The starting design is an antibody Fv modelled against gas vesicle protein F (GvpF) from Haloferax mediterranei.

Target sequence: MSDNLYTYGVIEQEDIELEIDGVAGAERVYTVDYRTLSAVVSDIDTTDPERTDEDVQVHNTVLQHVLEYDGGRTVVPMSFGMAFKNGRTLKGVMRGARRALRSALNDIEGTVELGVKIITSSEGGVSHDAIRADIGDRLSELSINETENDLFSDRLVVNKSYLVARDRRDDFDAAIDTIEEEYGDELTVQYTGPWAPYNFVDIHIGADQQRGR

Starting design: VH: EVQLVESGGGLVKPGGSLRLSCAASGFTFSKYAMHWVRQTPEKRLEWVATISEANSDTYFPDSVQGRFTISRDNAKNSLYLQMNSLRAEDTAVYYCARHTYYDFWKDHRAFDVWGQGTTVTVSS VL: DIVMTQTPLSLSVTPGQPASISCKSSQWLYHNLYDDYLNWYLQKPGQSPQLLIYYVQNRASGVPDRFSGSGSGTDFTLKISRVEAEDVGVYYCMQGTVRPYTFGGGTKVEIK

Computed backbone of the complex, before any changes:
């Protein structure tokens, strides 16, 4: 009955045990090994956890903590709601997805995702193209990859996610600080992260492997 | 009262052009991104175009890219859809729709106000 | 393009009974850490669509609490705890995560 495991993500094999808040009131986050991989999990009373804003936030907070804990590591994030009836079932799913999980870990090795939004404080003084060119060159040089999100507001001139190597993160932080200093009150920078690189991996685990387990 | 009213629909031959208008009232039009959504005779809903609040950031699906142009006149509280090189599959009821208020910390992508629609029929 | 598949295509419901509508996407709708842009619209007979649920589970202004949304990943559900006569119409899910933004095929709800 209490053998169910809620899964947050997958890392290189490592023994971790943390006494932190987890999904559905869990108080412990730990690892279950499968060969060279470890699943980051909590105990849960169901294989079909209710999705609430609070638990989505807890899920993401756990991933962020694991991403940064004890020197940090590469984390392949799972979507909310990946729960399995026991460790055997979880390991079976990891076996079936082993190649995809290994490929994802390799693709994002030693990286984090950082989010950047640039909002102008005025309605018209500075061209979107001029700001995007200046900031784009500076931040792209410090990143491995980037994705662009839709722009719905005239004041939102940059809305990007960046894939950044951990050893370039301080440089990226400094570039953001320099941009804020140079533009002063003309721009607001919304700078978020670090996140497990959601926008730079594509992990497909079948819904039937998730259900009823 | 928040209101969107479409006009400019009609019968047009394949290859023809048509310009739709959407008049907005009851809210600060210039603070909202706007969309066009169409409903086919089979009752399928299809997103057609998006324009940002006050400038030229525009987005289209491949099915209409290069044929349709979206524009707005914030001084007149008006949204427009220019449709060129029309095809039979463009036959639909065309709605203008208001994007939810954009919150820079929490992206919403819902259409919270819809007009009554204007019918476009593309037939020889 | 993300295909949104709704089931069932139609429901005939006794007043006061629950109803459940499924919407399944052809790929994950997870945009970033928080953003499943999955919305529900209701089109009542002779009317334009109206926003019912946004962001998977949030009710739009004025929507009764008998409506609830849930789901994640590829599987989403709209539930009506007790169907009333005014709930008749066609329900559409929509994803706004990846362009082109796409709608489900619709589920017609009727009173029997």
């Amino acid at each position: 009955m209490s053998d169910n495991l809620y899964t947050y993500g997958v890392i290189e094999q490592e023994d971790i045990e943390l006494e932190i808040d987890g999904v559905a009131g869990a108080e412990r986050v730990y690892t279950v090994d499968y060969r060279t991989l470890s699943a980051v999990v909590s105990d849960i009373d169901t294989t079909d956890p209710e999705r609430t804003d609070e638990d989505v936030q807890v899920h993401n907070t756990v991933l962020q903590h694991v991403l940064e804990y004890d020197g940090g590591r590469t984390v392949v994030p799972m979507s909310f709601g990946m729960a399995f009836k026991n460790g055997r079932t979880l390991k079976g799913v990891m076996r079936g997805a082993r190649r995809a999980l290994r490929s994802a870990l390799n693709d994002i090795e030693g990286t984090v995702e950082l989010g950047v939004k640039i909002i102008t404080s005025s309605e018209g003084g500075v061209s979107h193209d001029a700001i995007r060119a200046d900031i784009g060159d500076r931040l792209s040089e410090l990143s491995i990859n980037e994705t662009e999100n839709d722009l719905f507001s005239d004041r939102l001139v940059v809305n990007k996610s960046y894939l950044v190597a951990r050893d370039r993160r301080d440089d990226f932080d400094a570039a953001i600080d320099t941009i804020e200093e140079e533009y002063g009150d003309e721009l607001t920078v919304q700078y978020t992260g670090p996140w497990a690189p959601y926008n730079f991996v594509d992990i497909h685990i079948g819904a039937d492997q998730q259900r009823g387990r | 009262e928040v209101q969107l009213v479409e006009s400019g629909g009609g019968l047009v031959k394949p290859g023809g052009s048509l310009r739709l208008s959407c008049a907005a009232s009851g809210f600060t039009f210039s603070k909202y991104a706007m969309h066009w959504v169409r409903q086919t005779p089979e009752k399928r809903l299809e997103w057609v175009a998006t324009i940002s609040e006050a400038n030229s950031d525009t987005y289209f699906p491949d099915s209409v890219q290069g044929r349709f142009t979206i524009s707005r006149d914030n001084a007149k509280n008006s949204l427009y859809l220019q449709m060129n090189s029309l095809r039979a599959e463009d036959t639909a009821v065309y709605y203008c729709a208001r994007h939810t208020y954009y919150d820079f910390w929490k992206d919403h992508r819902a259409f919270d106000v819809w007009g009554q629609g204007t019918t476009v029929t593309v037939s020889s | 393009d993300i295909v949104m598949t709704q089931t069932p295509l139609s429901l005939s419901v006794t007043p006061g009974q629950p109803a459940s509508i499924s919407c399944k996407s052809s790929q994950w709708l997870y945009h970033n850490l928080y953003d499943d842009y999955l919305n529900w619209y209701l089109q009542k007979p002779g009317q334009s669509p109206q926003l019912l649920i946004y962001y998977v589970q949030n009710r739009a202004s004025g929507v009764p609490d008998r409506f609830s949304g849930s789901g994640s990943g590829t599987d989403f559900t709209l539930k009506i705890s007790r169907v009333e006569a005014e709930d008749v119409g066609v329900y559409y899910c929509m994803q706004g995560t990846v362009r082109p933004y796409t709608f489900g095929g619709g589920t017609k709800v009727e009173i029997k």

Residues are numbered sequentially along each chain, and binder residues are marked heavy or light. The heavy CDRs gather around the target loop from D150 to L156, with several side chains against F152. Light CDR-L3 also reaches target D150, while CDR-L1 lies across target R51, N60, S79 and Y198. All structures and binding outcomes here are computed, not measured.

## Round 1: light Q57H

Is light Q57H predicted to be a gain-of-affinity substitution?

Result: No, it reduces predicted affinity. Glutamine and histidine at this CDR-L2 position both only graze target R51 and D53, so the local contacts do not explain the decline. The glutamine stays.

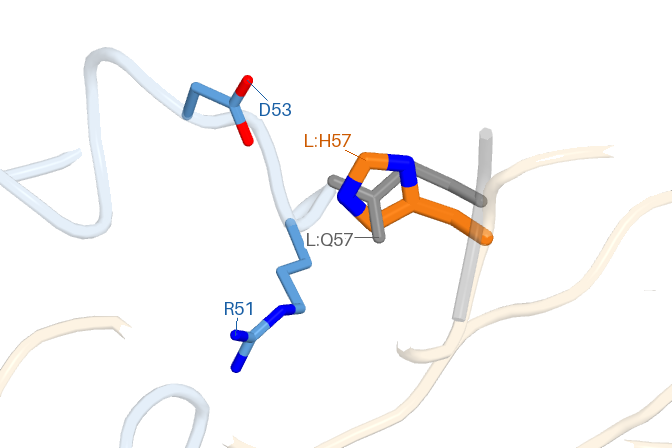
Light Q57H near target R51 and D53, with the old side chain in gray, the new one in orange and target residues in blue. In every panel, a dashed line is a polar contact in that particular model; the text goes by what most predictions agree on, which may be fewer bonds.

## Round 2: heavy H99W

If we swap in heavy H99W, does the modelled binder hold onto the target any differently?

Result: Yes, it loses much of its predicted hold. The CDR-H3 histidine rests against target F152, whereas the tryptophan variant cannot be placed reliably. Several binder residues already surround that phenylalanine, so there may be no room for a larger ring. The histidine is retained.

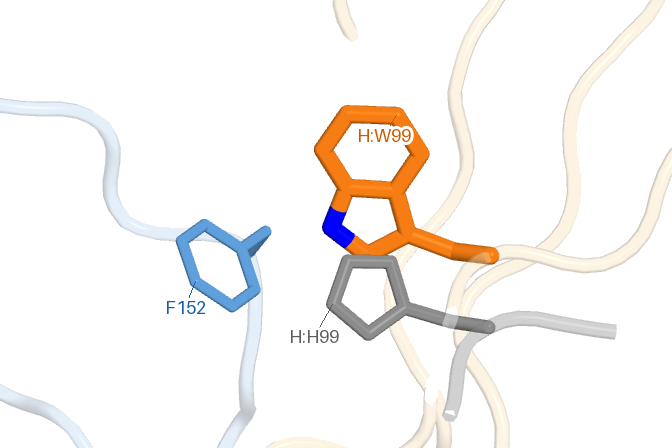
Heavy H99W shown with target F152.

## Round 3: light Y34D

Compared with the best design so far, does the light Y34D version have improved predicted binding?

Result: No, predicted binding is about on a par. The CDR-L1 tyrosine hydrogen-bonds to target Q57, while aspartate merely brushes target R51, V56 and N60. The ring and its bond appear dispensable, but aspartate offers no clear advantage and is not adopted.

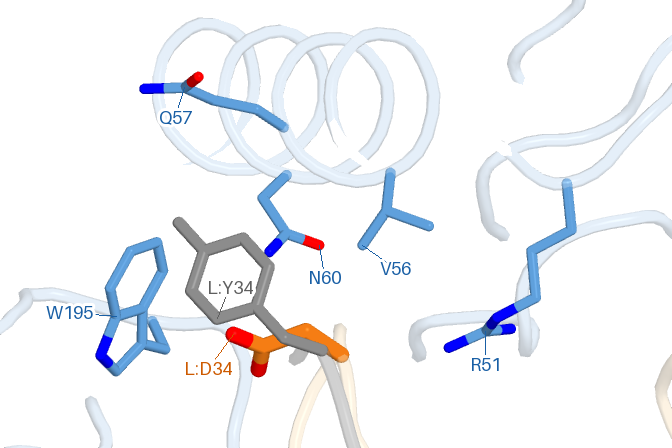
Light Y34D among target R51, V56, Q57, N60 and W195.

## Round 4: light Y34N

How does light Y34N look for predicted binding?

Result: Promising, as predicted binding improves. In place of the tyrosine's bond to target Q57, asparagine hydrogen-bonds to target N60 and the F80 backbone, and nestles against S79 and F80. Its own backbone bonds to target R51.

Since the similarly sized aspartate brings no gain, the benefit may come from a neutral amide that can both donate and accept hydrogen bonds. Light Y34N is carried forward.

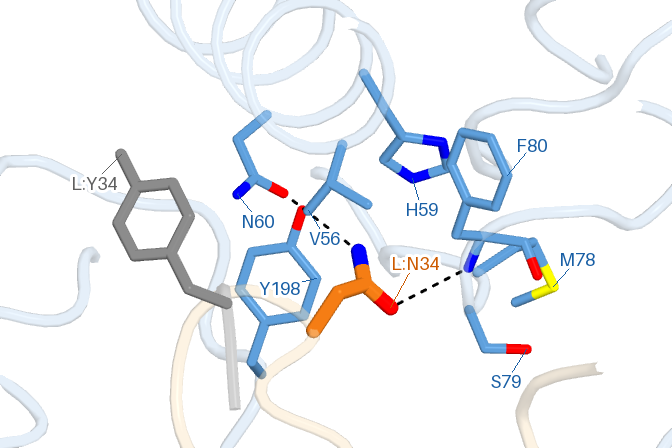
Light Y34N with surrounding target residues, including V56, N60, S79 and F80.

## Round 5: light Y101I

Is the target expected to be bound less tightly after light Y101I?

Result: Yes, far less tightly in the prediction. The CDR-L3 tyrosine hydrogen-bonds to target D150, and with isoleucine no dependable binding arrangement emerges. A shorter, branched hydrocarbon cannot supply that bond, which plausibly contributes to the loss. The tyrosine stays.

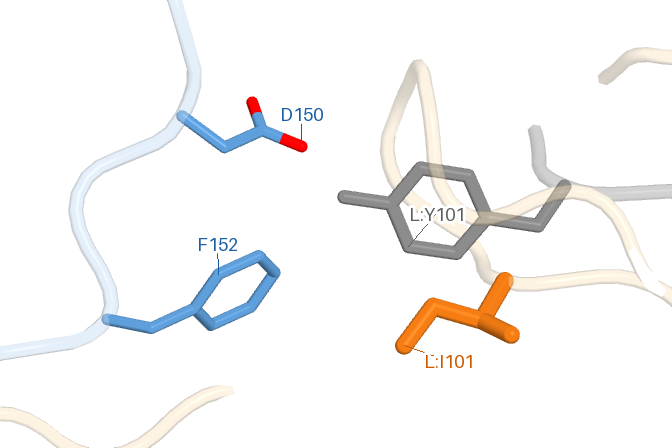
Light Y101I shown with target D150 and F152.

## Round 6: heavy E53K

True or false: relative to the best design so far, heavy E53K is predicted to favor binding.

Result: False; it is predicted to disfavor binding strongly. The CDR-H2 glutamate pairs backbone to backbone with target F152, and both touches and hydrogen-bonds to S153. The lysine variant's placement is too uncertain to interpret, though a long, positive side chain may fit this site poorly. It is set aside.

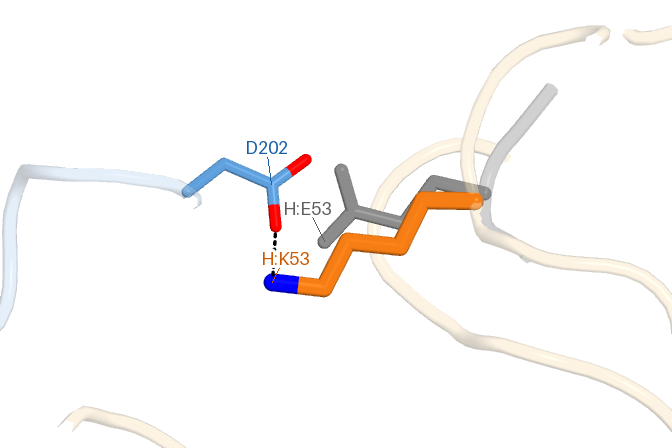
Heavy E53K and target D202, with the previous binder superimposed on the new pose.

## Round 7: heavy E53Q

Does heavy E53Q bring a gain in computed affinity?

Result: No, computed affinity is essentially unchanged. Glutamine reproduces the glutamate's backbone bond with target F152 and its contacts with S153. Removing the charge at the same side-chain length seems insufficient, and the best design so far stands.

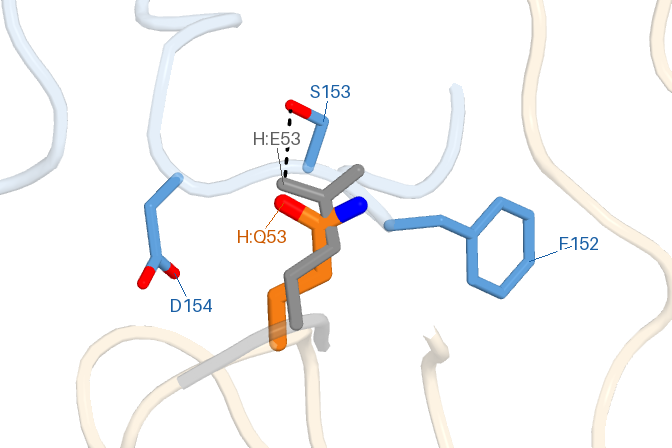
Heavy E53Q beside target F152, S153 and D154.

## Round 8: heavy E53N

If we swap in heavy E53N, is the binder expected to hold on any differently?

Result: Yes, it is predicted to hold on better. Asparagine keeps the backbone pairing with target F152 and still leans on S153. It trades the glutamate's hydrogen bond to that serine for bonds to the side chain and backbone of target D154, while heavy S52 and A54 lose theirs to the same aspartate.

Given the glutamine result, the shorter reach probably positions the amide better against this loop. Heavy E53N joins light Y34N.

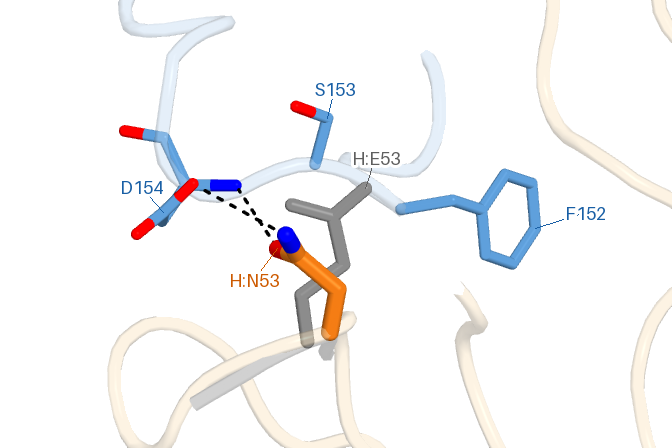
Heavy E53N beside target F152, S153 and D154.

## Round 9: heavy H35F/N55Q

Against the best design so far, does the heavy H35F/N55Q version show improved binding in the model?

Result: No, modelled binding declines sharply. In CDR-H1, phenylalanine presses on target F152, which histidine only skims. In CDR-H2, the asparagine has no consistent target contact at this stage, and glutamine scarcely reaches target D154. Heavy N53 also loses its packing on target S153 and a bond to D154.

Crowding of the target loop is possible, but neither substitution is tested alone. Both are dropped.

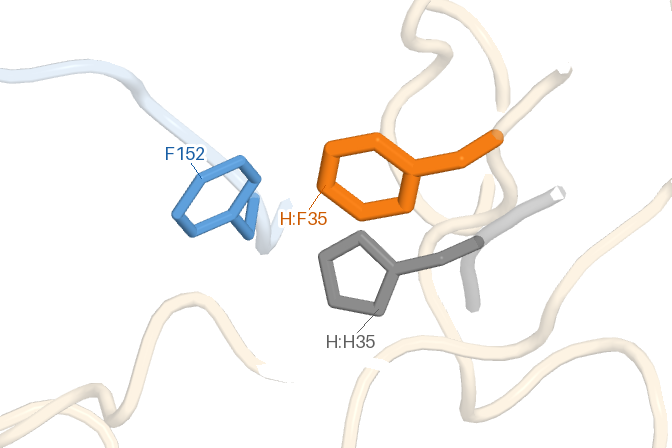
Heavy H35F next to target F152.

## Round 10: heavy N55A

How does heavy N55A look for computed binding?

Result: Unremarkable, with computed binding about the same. Unlike the asparagine, alanine bonds to target D154 through its backbone. Nearby gains and losses may cancel: heavy S52 gains a bond to that aspartate, while heavy N53 stops resting on target S153. The alanine is not kept.

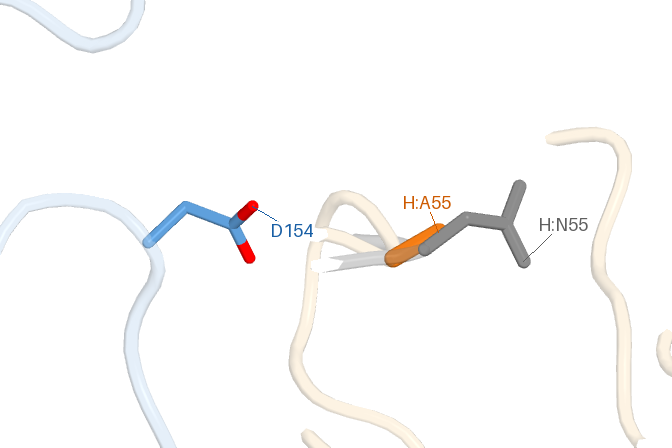
Heavy N55A next to target D154.

## Round 11: heavy N55G/D57Y

Is the target predicted to be bound less tightly after heavy N55G/D57Y?

Result: No, the prediction is for tighter binding. Glycine makes a backbone hydrogen bond to target D154 that the asparagine lacks. Further along CDR-H2, the aspartate forms a salt bridge with target R132 and touches L151. Tyrosine instead spreads over target R132, L151, S153 and D154, hydrogen-bonding to R132 and the L156 backbone.

Alanine makes the same kind of backbone bond without benefit, which makes the tyrosine's broader packing a plausible explanation. However, glycine may let the loop bend in ways alanine cannot, so credit belongs to the pair. Both are carried forward.

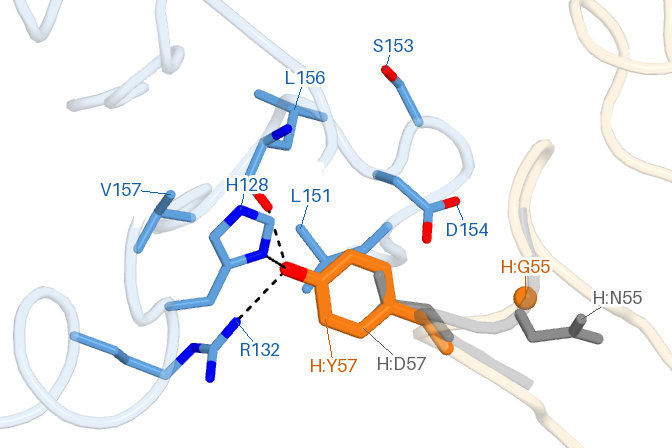
Heavy N55G/D57Y among target residues including R132, L151, S153, D154 and L156.

## Round 12: heavy W105T/light Q57L

True or false: relative to the best design so far, heavy W105T/light Q57L is expected to favor binding.

Result: False; it is expected to disfavor binding. The CDR-H3 tryptophan lies against target Q190, whereas the much smaller threonine only grazes target K117. In CDR-L2, leucine preserves the glutamine's packing on target R51 but cannot make its hydrogen bond. Either loss could matter, and neither substitution is kept.

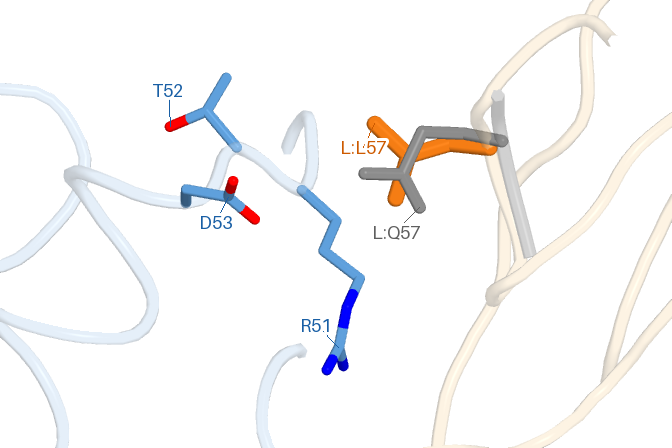
Light Q57L near target R51, T52 and D53.

## Round 13: heavy G55H/light Y101S

Is heavy G55H/light Y101S predicted to be a gain-of-affinity pair?

Result: No, it lowers predicted affinity. Histidine gives up the glycine's backbone bond to target D154 and makes only glancing contact. Serine, apparently too short to replace the tyrosine's bond to target D150, finds no lasting partner.

The decline is consistent with the light Y101I result, although the two substitutions cannot be separated here. Both are discarded.

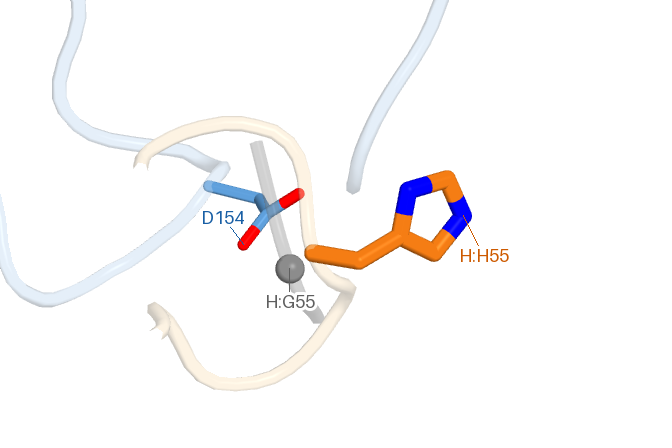
Heavy G55H next to target D154.

## Round 14: heavy Y59R

With heavy Y59R swapped in, does the binder's predicted hold change?

Result: Yes, its predicted hold weakens. The CDR-H2 tyrosine sits against target D150 and hydrogen-bonds to the L151 backbone, while arginine only brushes target E148. Heavy N53 also loses its backbone pairing with target F152. A positive charge might seem suited to this acidic stretch, but the tyrosine's fit appears to matter more, and it stays.

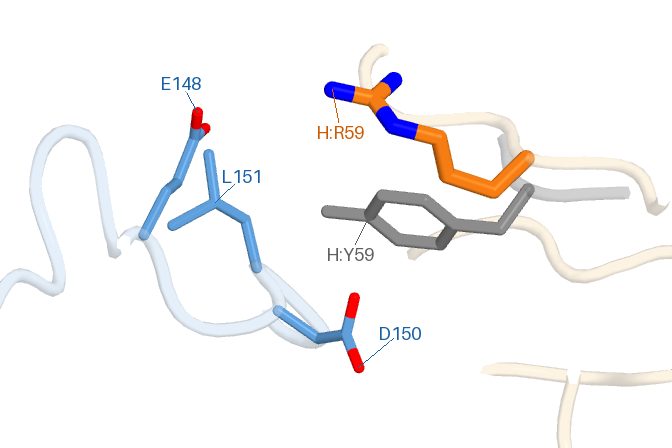
Heavy Y59R near target E148, D150 and L151.

## Which design ranks highest?

The best design overall carries light Y34N and heavy E53N/N55G/D57Y. Its predicted binding is far better than the starting design's, and its interface is modelled with confidence.

Final design: VH: EVQLVESGGGLVKPGGSLRLSCAASGFTFSKYAMHWVRQTPEKRLEWVATISNAGSYTYFPDSVQGRFTISRDNAKNSLYLQMNSLRAEDTAVYYCARHTYYDFWKDHRAFDVWGQGTTVTVSS VL: DIVMTQTPLSLSVTPGQPASISCKSSQWLYHNLNDDYLNWYLQKPGQSPQLLIYYVQNRASGVPDRFSGSGSGTDFTLKISRVEAEDVGVYYCMQGTVRPYTFGGGTKVEIK

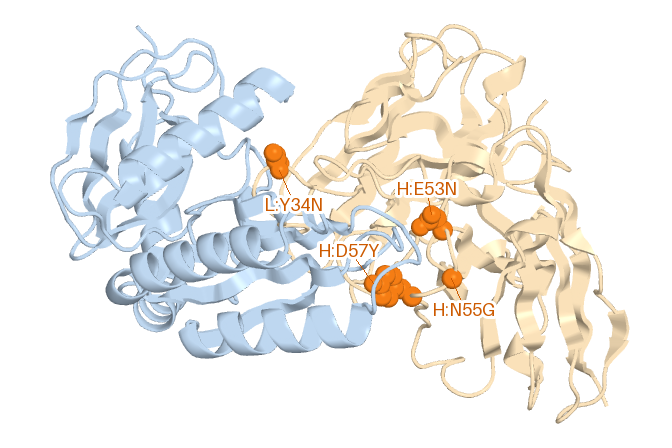
The whole final complex, with the target in pale blue, the binder in pale orange and side chains that differ from the start as orange spheres.

## What does this target want from a binder?

The predictions favor a close fit around the target loop from D150 to L156. Target F152 is enclosed by heavy A33, T50, S52, H99, Y102 and R109. Target D150 takes salt bridges from heavy R109 and light R99, and is best served by tyrosines at heavy 59 and light 101. Target D154 draws hydrogen bonds from heavy residues 52 to 56, largely through their backbone. Here the favored choices are a short amide at heavy 53 and glycine at heavy 55 paired with tyrosine at heavy 57.

On the light chain, asparagine is preferred at 34, although its hydrogen bonds do not persist in the final model, where it rests on target V56. Glutamine is preferred at light 57, beside target R51.

The predictions argue against tryptophan at heavy 99, lysine at heavy 53, arginine at heavy 59, histidine at light 57 and isoleucine at light 101. Heavy H35F/N55Q, heavy W105T/light Q57L and heavy G55H/light Y101S are disfavored as pairs. Around this acidic loop, they favor side chains of suitable length and hydrogen-bonding ability over added positive charge.